Substitutions in a nanobody against a Dactylosporangium sulfate transporter

The target was a sulfate transporter from Dactylosporangium, possibly just one domain of it.

Target sequence: MISVDGELTVMNAAEQHERLLRALGDSPLEVGLAGVTELDTAGLQVLLLLSREAARRGVAVSFAGHSPAVLDVLELVGLSPSLEVDS

Starting nanobody, numbered sequentially along the chain: QVQLVESGGGVVQPGRSLRLSCAASGSISNIVLMGWYRQAPGKQRELVASILSYDGSPNYADSVKGRFTISRDNSKNTMYLQMNSLKPEDTAVYYCYADKLPSLTSGSFSFEVYWGQGTQVTVSS

Predicted starting complex, target first:
């Protein structure tokens, strides 16, 4: 598991993206987010870009240990499935 | 399930423009990002552009910056790629792409990835 601690924002998104991509091999990768204290849209794109690259390679990526900062952003961008009924 | 349907591809001369559309349907409430990949003959699929649902923040490959513009119409659940100043090297099948956030009921998650069927863009004289 590789962890992201502190901010994941426009200030360090490129550095964190490169760091996470280097950790992405041919085995499943778990990314720990419990230590993330601040997340903005640039940081969210880092997570999504990592997920897309992993999918392209056929390698699993999962994210674990959400912090309050991460959960706040995820709730804003991805509406709770239980609140919208699509069928 | 999310369905993505691309349209707007075609054959154009160098220097001309095209606008691609991608309509999303199905269980679309949790789509957090949409975008475009392309695949030229004999090459790997590469990212072209993406747009974040939350605030519309775009991301572009260096090869298309300044020429292509990604946008969304939330009322129609449709994403667009405006492709200006087209070059022969832009010739490819263009695929619509979406990431969906799953339920956060466990201590870990992965984004769900969806692809369209593709639309051909050919830039040739």

All structures and outcomes described here were computed rather than measured.

In round 1, G to S at binder position 107 retained the predicted affinity of the starting design and was not kept. Both residues at this CDR3 position hydrogen-bonded to target G65, backbone to backbone, which requires no particular side chain.

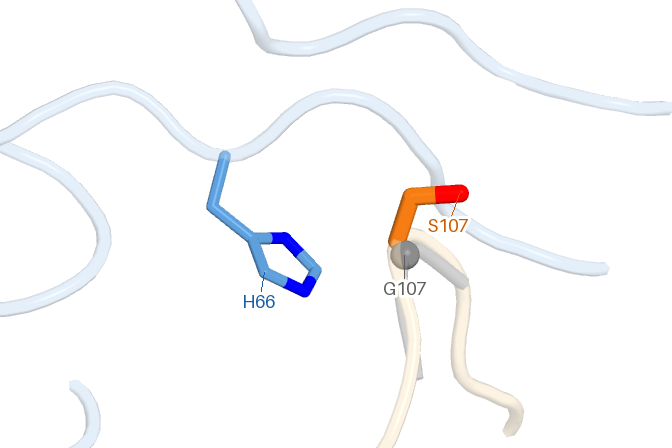
G to S at position 107 beside target H66, with the old side chain gray, the new one orange and the target blue. These views use one predicted model apiece and draw its polar contacts as dashes; the text follows the consensus of the predictions, so the two can differ.

In round 2, N to R at position 59 in CDR2 was expected to leave affinity intact. Asparagine had grazed target Q45, L49 and R52, whereas the longer arginine packed against L49, to no evident benefit. N59 stayed.

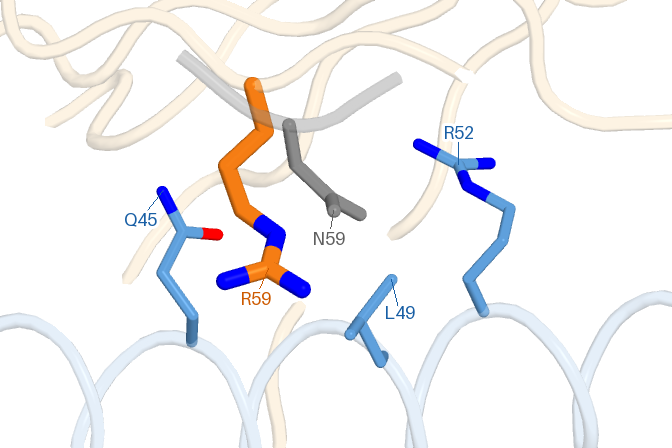
N to R at position 59, with target Q45, L49 and R52.

The verdict on round 3, S to A at position 57 in CDR2, was unchanged predicted binding. Serine had only brushed target T41 and Q45, and alanine brushed Q45, so the hydroxyl probably contributed little. The substitution was set aside.

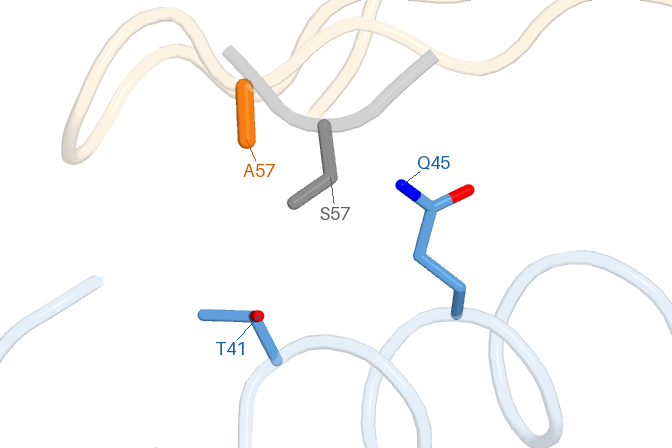
S to A at position 57, with target T41 and Q45.

Round 4 examined N to E at position 59, and modelled binding was unaffected. Glutamate kept only a glancing contact with target Q45 and was not adopted. With either charge tolerated, the position appeared peripheral.

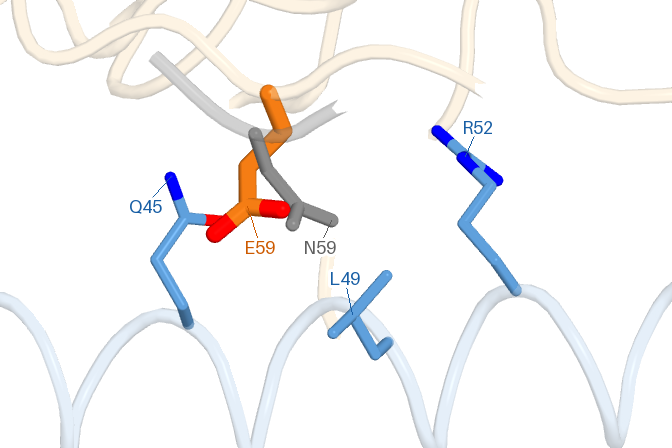
N to E at position 59, with target Q45, L49 and R52.

With L to R at position 33 in round 5, the modelled complex seemed more loosely bound. This CDR1 leucine had rested against target L48 and R52, and the variant could not be placed reliably. Arginine plausibly suited neither the hydrophobic neighbour nor the positively charged one. Leucine stayed.

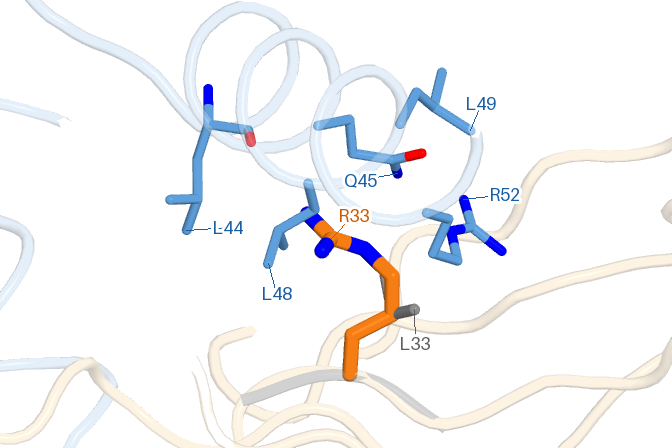
L to R at position 33, laid onto the earlier pose, with target L44, Q45, L48, L49 and R52.

With Y to L at position 54 and Y to D at position 97 in round 6, the binder's predicted hold was about the same. In CDR2, L54 kept tyrosine's contacts with target L76 and V77 but lost T41. In CDR3, D97 still lay against target R52 and added a salt bridge, while binder D99 also came to pack there. Gains and losses may have cancelled, and neither substitution was kept.

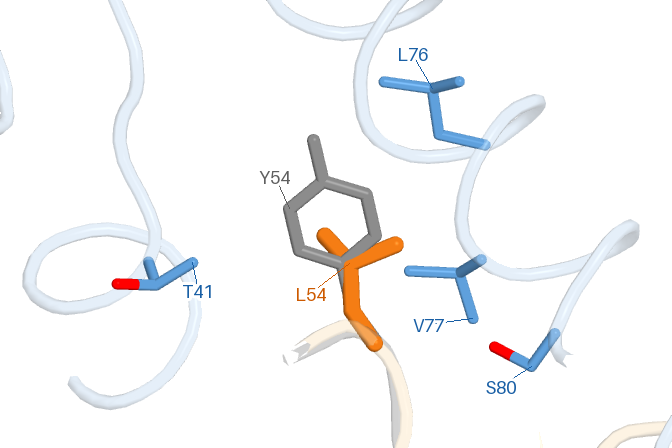
Y to L at position 54, with target T41, L76, V77 and S80.

In round 7, Y to W at position 97 preserved predicted affinity. Either aromatic ring lay against target R52, so the larger one apparently added nothing. Y97 stayed.

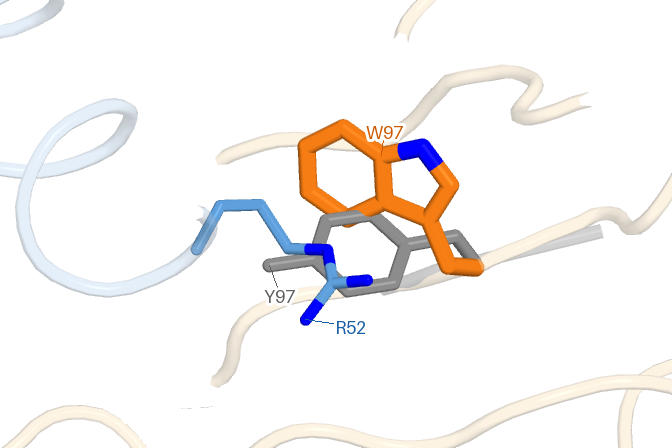
Y to W at position 97, with target R52.

In round 8, I to N at position 28 was expected to leave affinity much as it was. Neither residue at this CDR1 position touched the target consistently, which probably explained the indifference to polarity. The substitution was dropped.

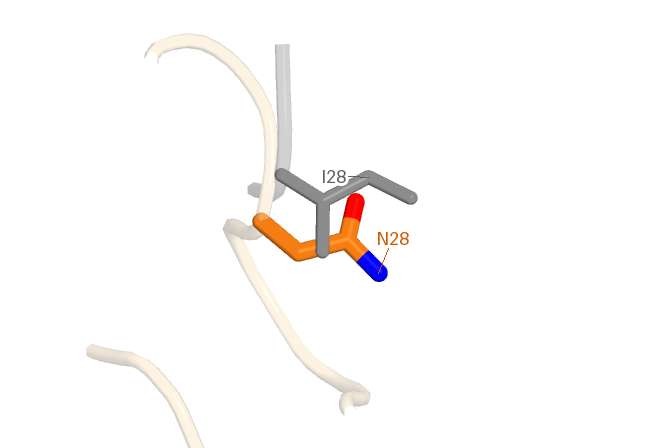
I to N at position 28, with no target residue near enough to draw.

The verdict on round 9, S to V at position 29 in CDR1, was similar predicted binding. A faint contact with target L79 gave way to packing against target E84, an acidic residue that presumably offered valine little. S29 stayed.

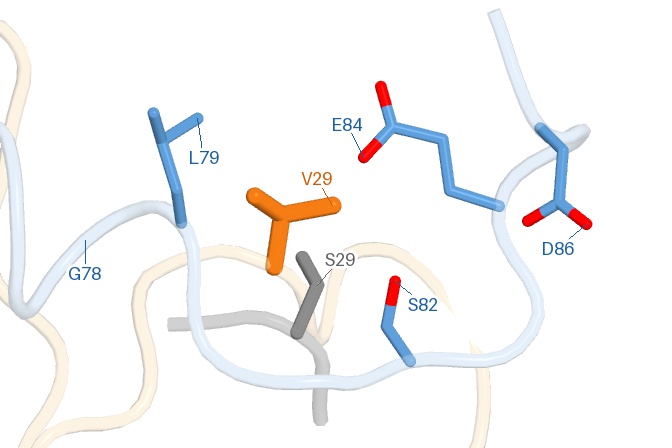
S to V at position 29, with target G78, L79, S82, E84 and D86.

Round 10 examined G to N at position 26 with F to L at position 109, and predicted binding was greatly diminished. G26 in CDR1 had made no lasting contact. F109 in CDR3 had packed against target F63, H66 and L74 and shared a backbone hydrogen bond with F63. Losing its ring was the likelier cause, but the substitutions came together and gave no trustworthy structure. Both were discarded.

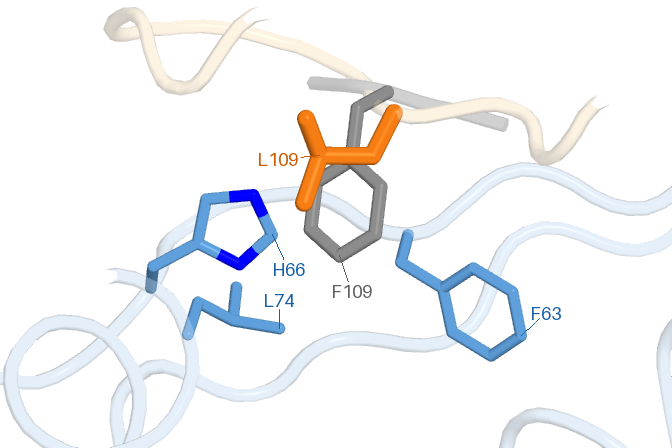
F to L at position 109, with target F63, H66 and L74.

With L to F at position 52 in round 11, the modelled complex seemed more tightly bound. Leucine at this CDR2 position had packed against target Q45 alone, while phenylalanine also reached T41 and L44, suggesting that the broad ring covered this partly hydrophobic helical surface better. Elsewhere, target R52 gained a hydrogen bond from binder Y37 and packing from binder D99 and V113. This became the best design so far.

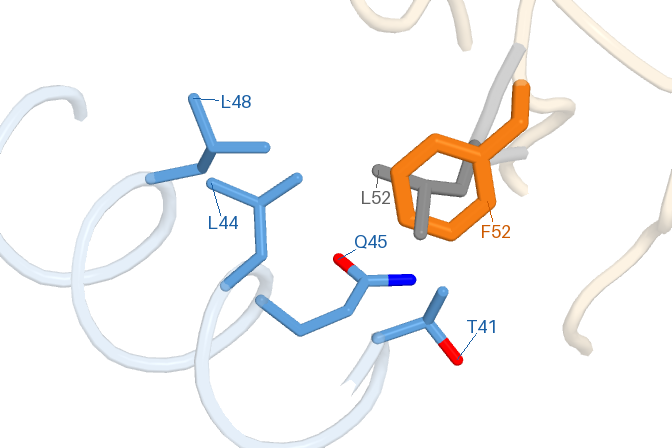
L to F at position 52, with target T41, L44, Q45 and L48.

With P to I at position 102 in round 12, the predicted hold tightened. The contacts did not explain why. Neither residue steadily touched the target, binder D99 lost its packing against target R52, and binder G107 lost its backbone bond to target G65. Removing proline may have relaxed CDR3. I102 joined F52 in the best design so far.

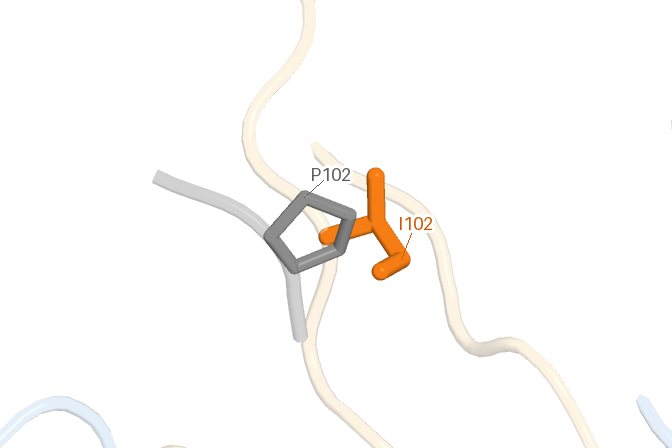
P to I at position 102, with no target residue near enough to draw.

In round 13, Y to L at position 97 with F to P at position 111 left predicted affinity far below that of the best design so far. Y97 had lain against target R52, and F111 in CDR3 had nestled among target L47, L48, S51 and F63. The variant's placement was uncertain. Proline would remove that ring and might distort the loop, though its effect could not be separated from that of L97. Neither was kept.

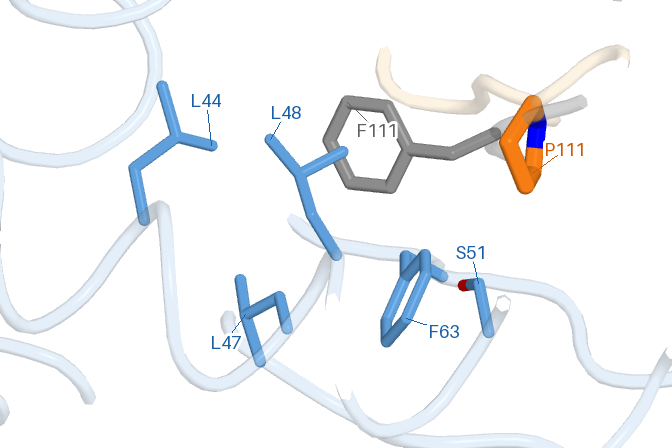
F to P at position 111, with target L44, L47, L48, S51 and F63.

In round 14, F to Q at position 52 with Y to Q at position 97 was expected to lower affinity sharply. Binder F52 had covered target T41, L44, Q45 and L48, whereas glutamine merely skimmed Q45. Q97 exchanged packing for a hydrogen bond to target R52, and binder V113 gained contact with target A55. Those gains apparently could not replace the aromatic packing lost at one or both positions, and the pair was rejected.

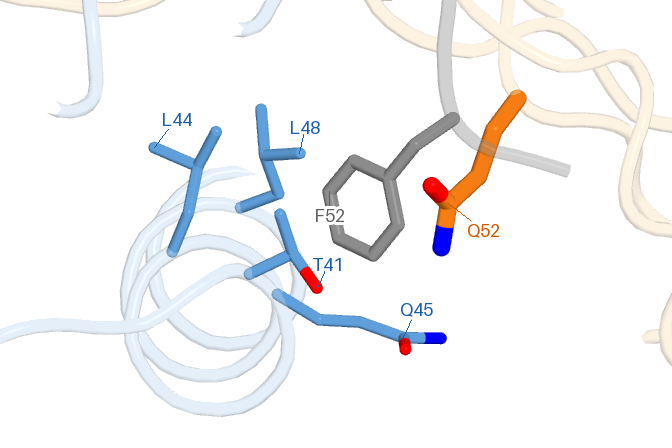
F to Q at position 52, with target T41, L44, Q45 and L48.

The verdict on round 15, F to I at position 109, was greatly reduced predicted binding. In the best design so far, F109 sat among target L33, F63, H66, V70 and L74, with its backbone bonded to F63. Isoleucine yielded no dependable pose and was discarded. Consistent with the leucine variant in round 10, this suggested that the pocket needed the ring's size and shape as well as hydrophobicity.

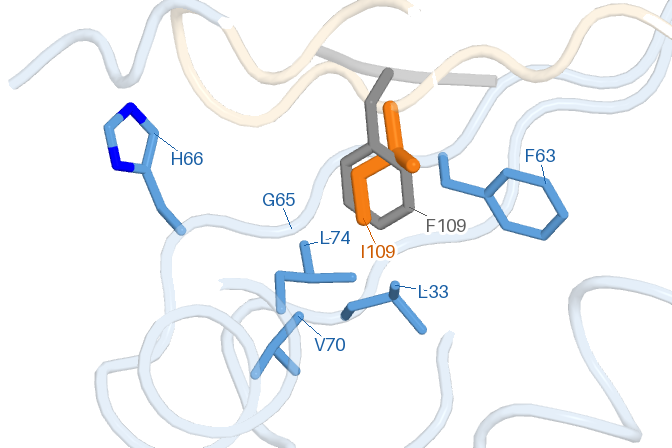
F to I at position 109, with target L33, F63, G65, H66, V70 and L74.

Round 16 examined S to P at position 50 in CDR2, and modelled binding fell steeply. Serine had hydrogen-bonded to target Q45, while proline made no stable contact and may also have strained the backbone. New packing of binder V32 against target L48 and binder Y54 against target T41 did not compensate. S50 stayed.

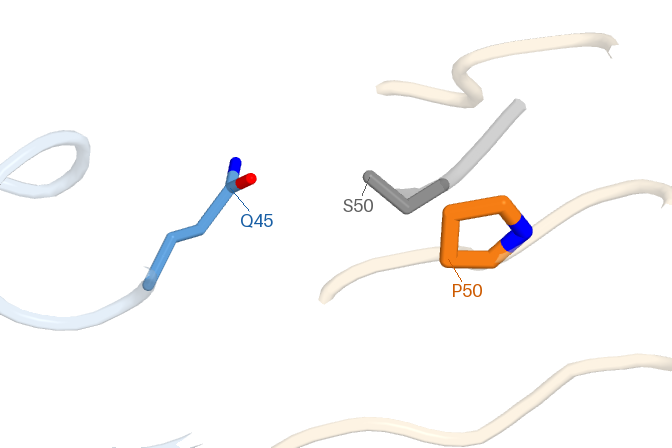
S to P at position 50, with target Q45.

With N to S at position 59 and L to S at position 104 in round 17, the modelled complex seemed about as tightly bound. Position 59 still grazed target Q45, and position 104 in CDR3 shifted its light contact from target S62 to E84 and V85. Binder D99 regained packing against target R52. Both substituted positions appeared marginal, and the pair was not adopted.

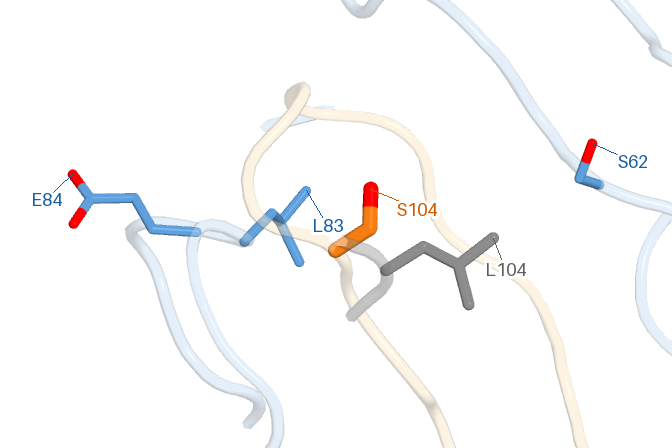
L to S at position 104, with target S62, L83 and E84.

With Y to W at position 54 in round 18, the predicted hold loosened. Tryptophan kept tyrosine's packing against target L76 and V77 and added L44, so the contacts alone did not account for the loss. Since the smaller leucine was tolerated within the round 6 pair, excess bulk was a possible cause. Y54 stayed.

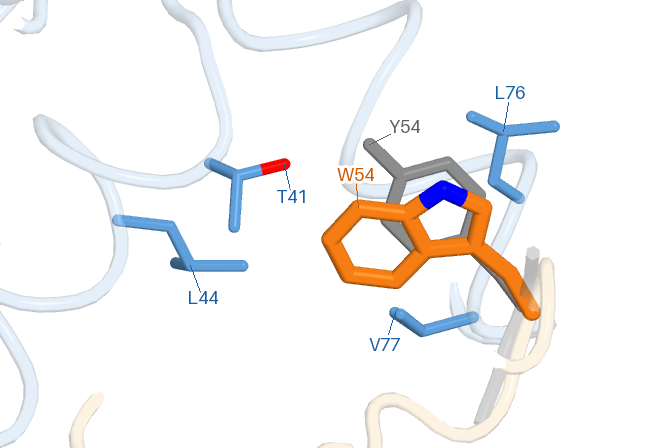
Y to W at position 54, with target T41, L44, L76 and V77.

In round 19, N to G at position 30 with G to S at position 107 improved predicted affinity over the best design so far, and both were kept. G30 in CDR1 gave up asparagine's faint contacts with target V77, G78 and L79. S107 kept a backbone hydrogen bond to target H66 and restored the one to G65, while binder D99 again packed against target R52. The position 107 substitution had been neutral alone in the starting design, so the gain could have come from either change or their combination in this altered binder.

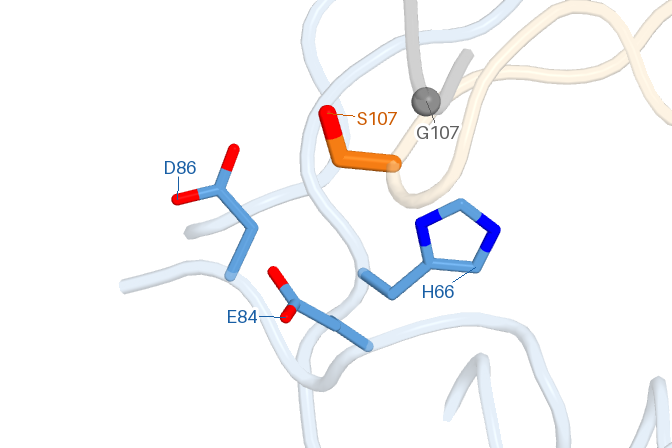
G to S at position 107, with target H66, E84 and D86.

The round 19 design was the best overall, carrying G30, F52, I102 and S107. It was predicted to bind far better than the start, with a confidently modelled interface.

Final sequence: QVQLVESGGGVVQPGRSLRLSCAASGSISGIVLMGWYRQAPGKQRELVASIFSYDGSPNYADSVKGRFTISRDNSKNTMYLQMNSLKPEDTAVYYCYADKLISLTSSSFSFEVYWGQGTQVTVSS

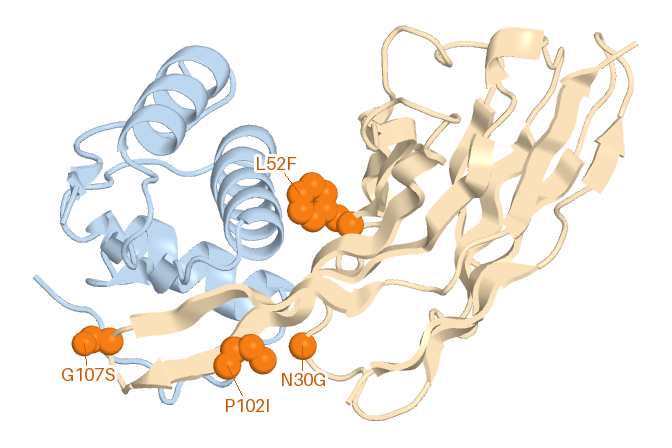
The whole final complex, with the target pale blue, the binder pale orange and side chains that differ from the start as orange spheres.

Against this target, the predictions favored aromatic and hydrophobic side chains fitted to its leucine-rich surface. The clearest cases were phenylalanine at binder position 52, against target T41, L44 and Q45, and at position 109, in the pocket around target F63, V70 and L74. Binder F111 probably served similarly near target L47 and L48, though it was changed only within a pair. Leucine at binder position 33 suited target L48, and tyrosine at position 54 suited target L76 and V77.

The favored design also kept serine at position 50, bonded its CDR3 backbone to target F63, G65 and H66, and surrounded target R52 with binder Y37, Y97, V113 and a salt bridge from D99. Isoleucine was preferred to proline at position 102 despite making no steady contact, while binder positions 28, 29, 57, 59 and 104 tolerated the changes tried. The predictions argued against arginine at 33, proline at 50, tryptophan at 54 and an aliphatic residue at 109, and, less certainly, against glutamine at 52 and proline at 111.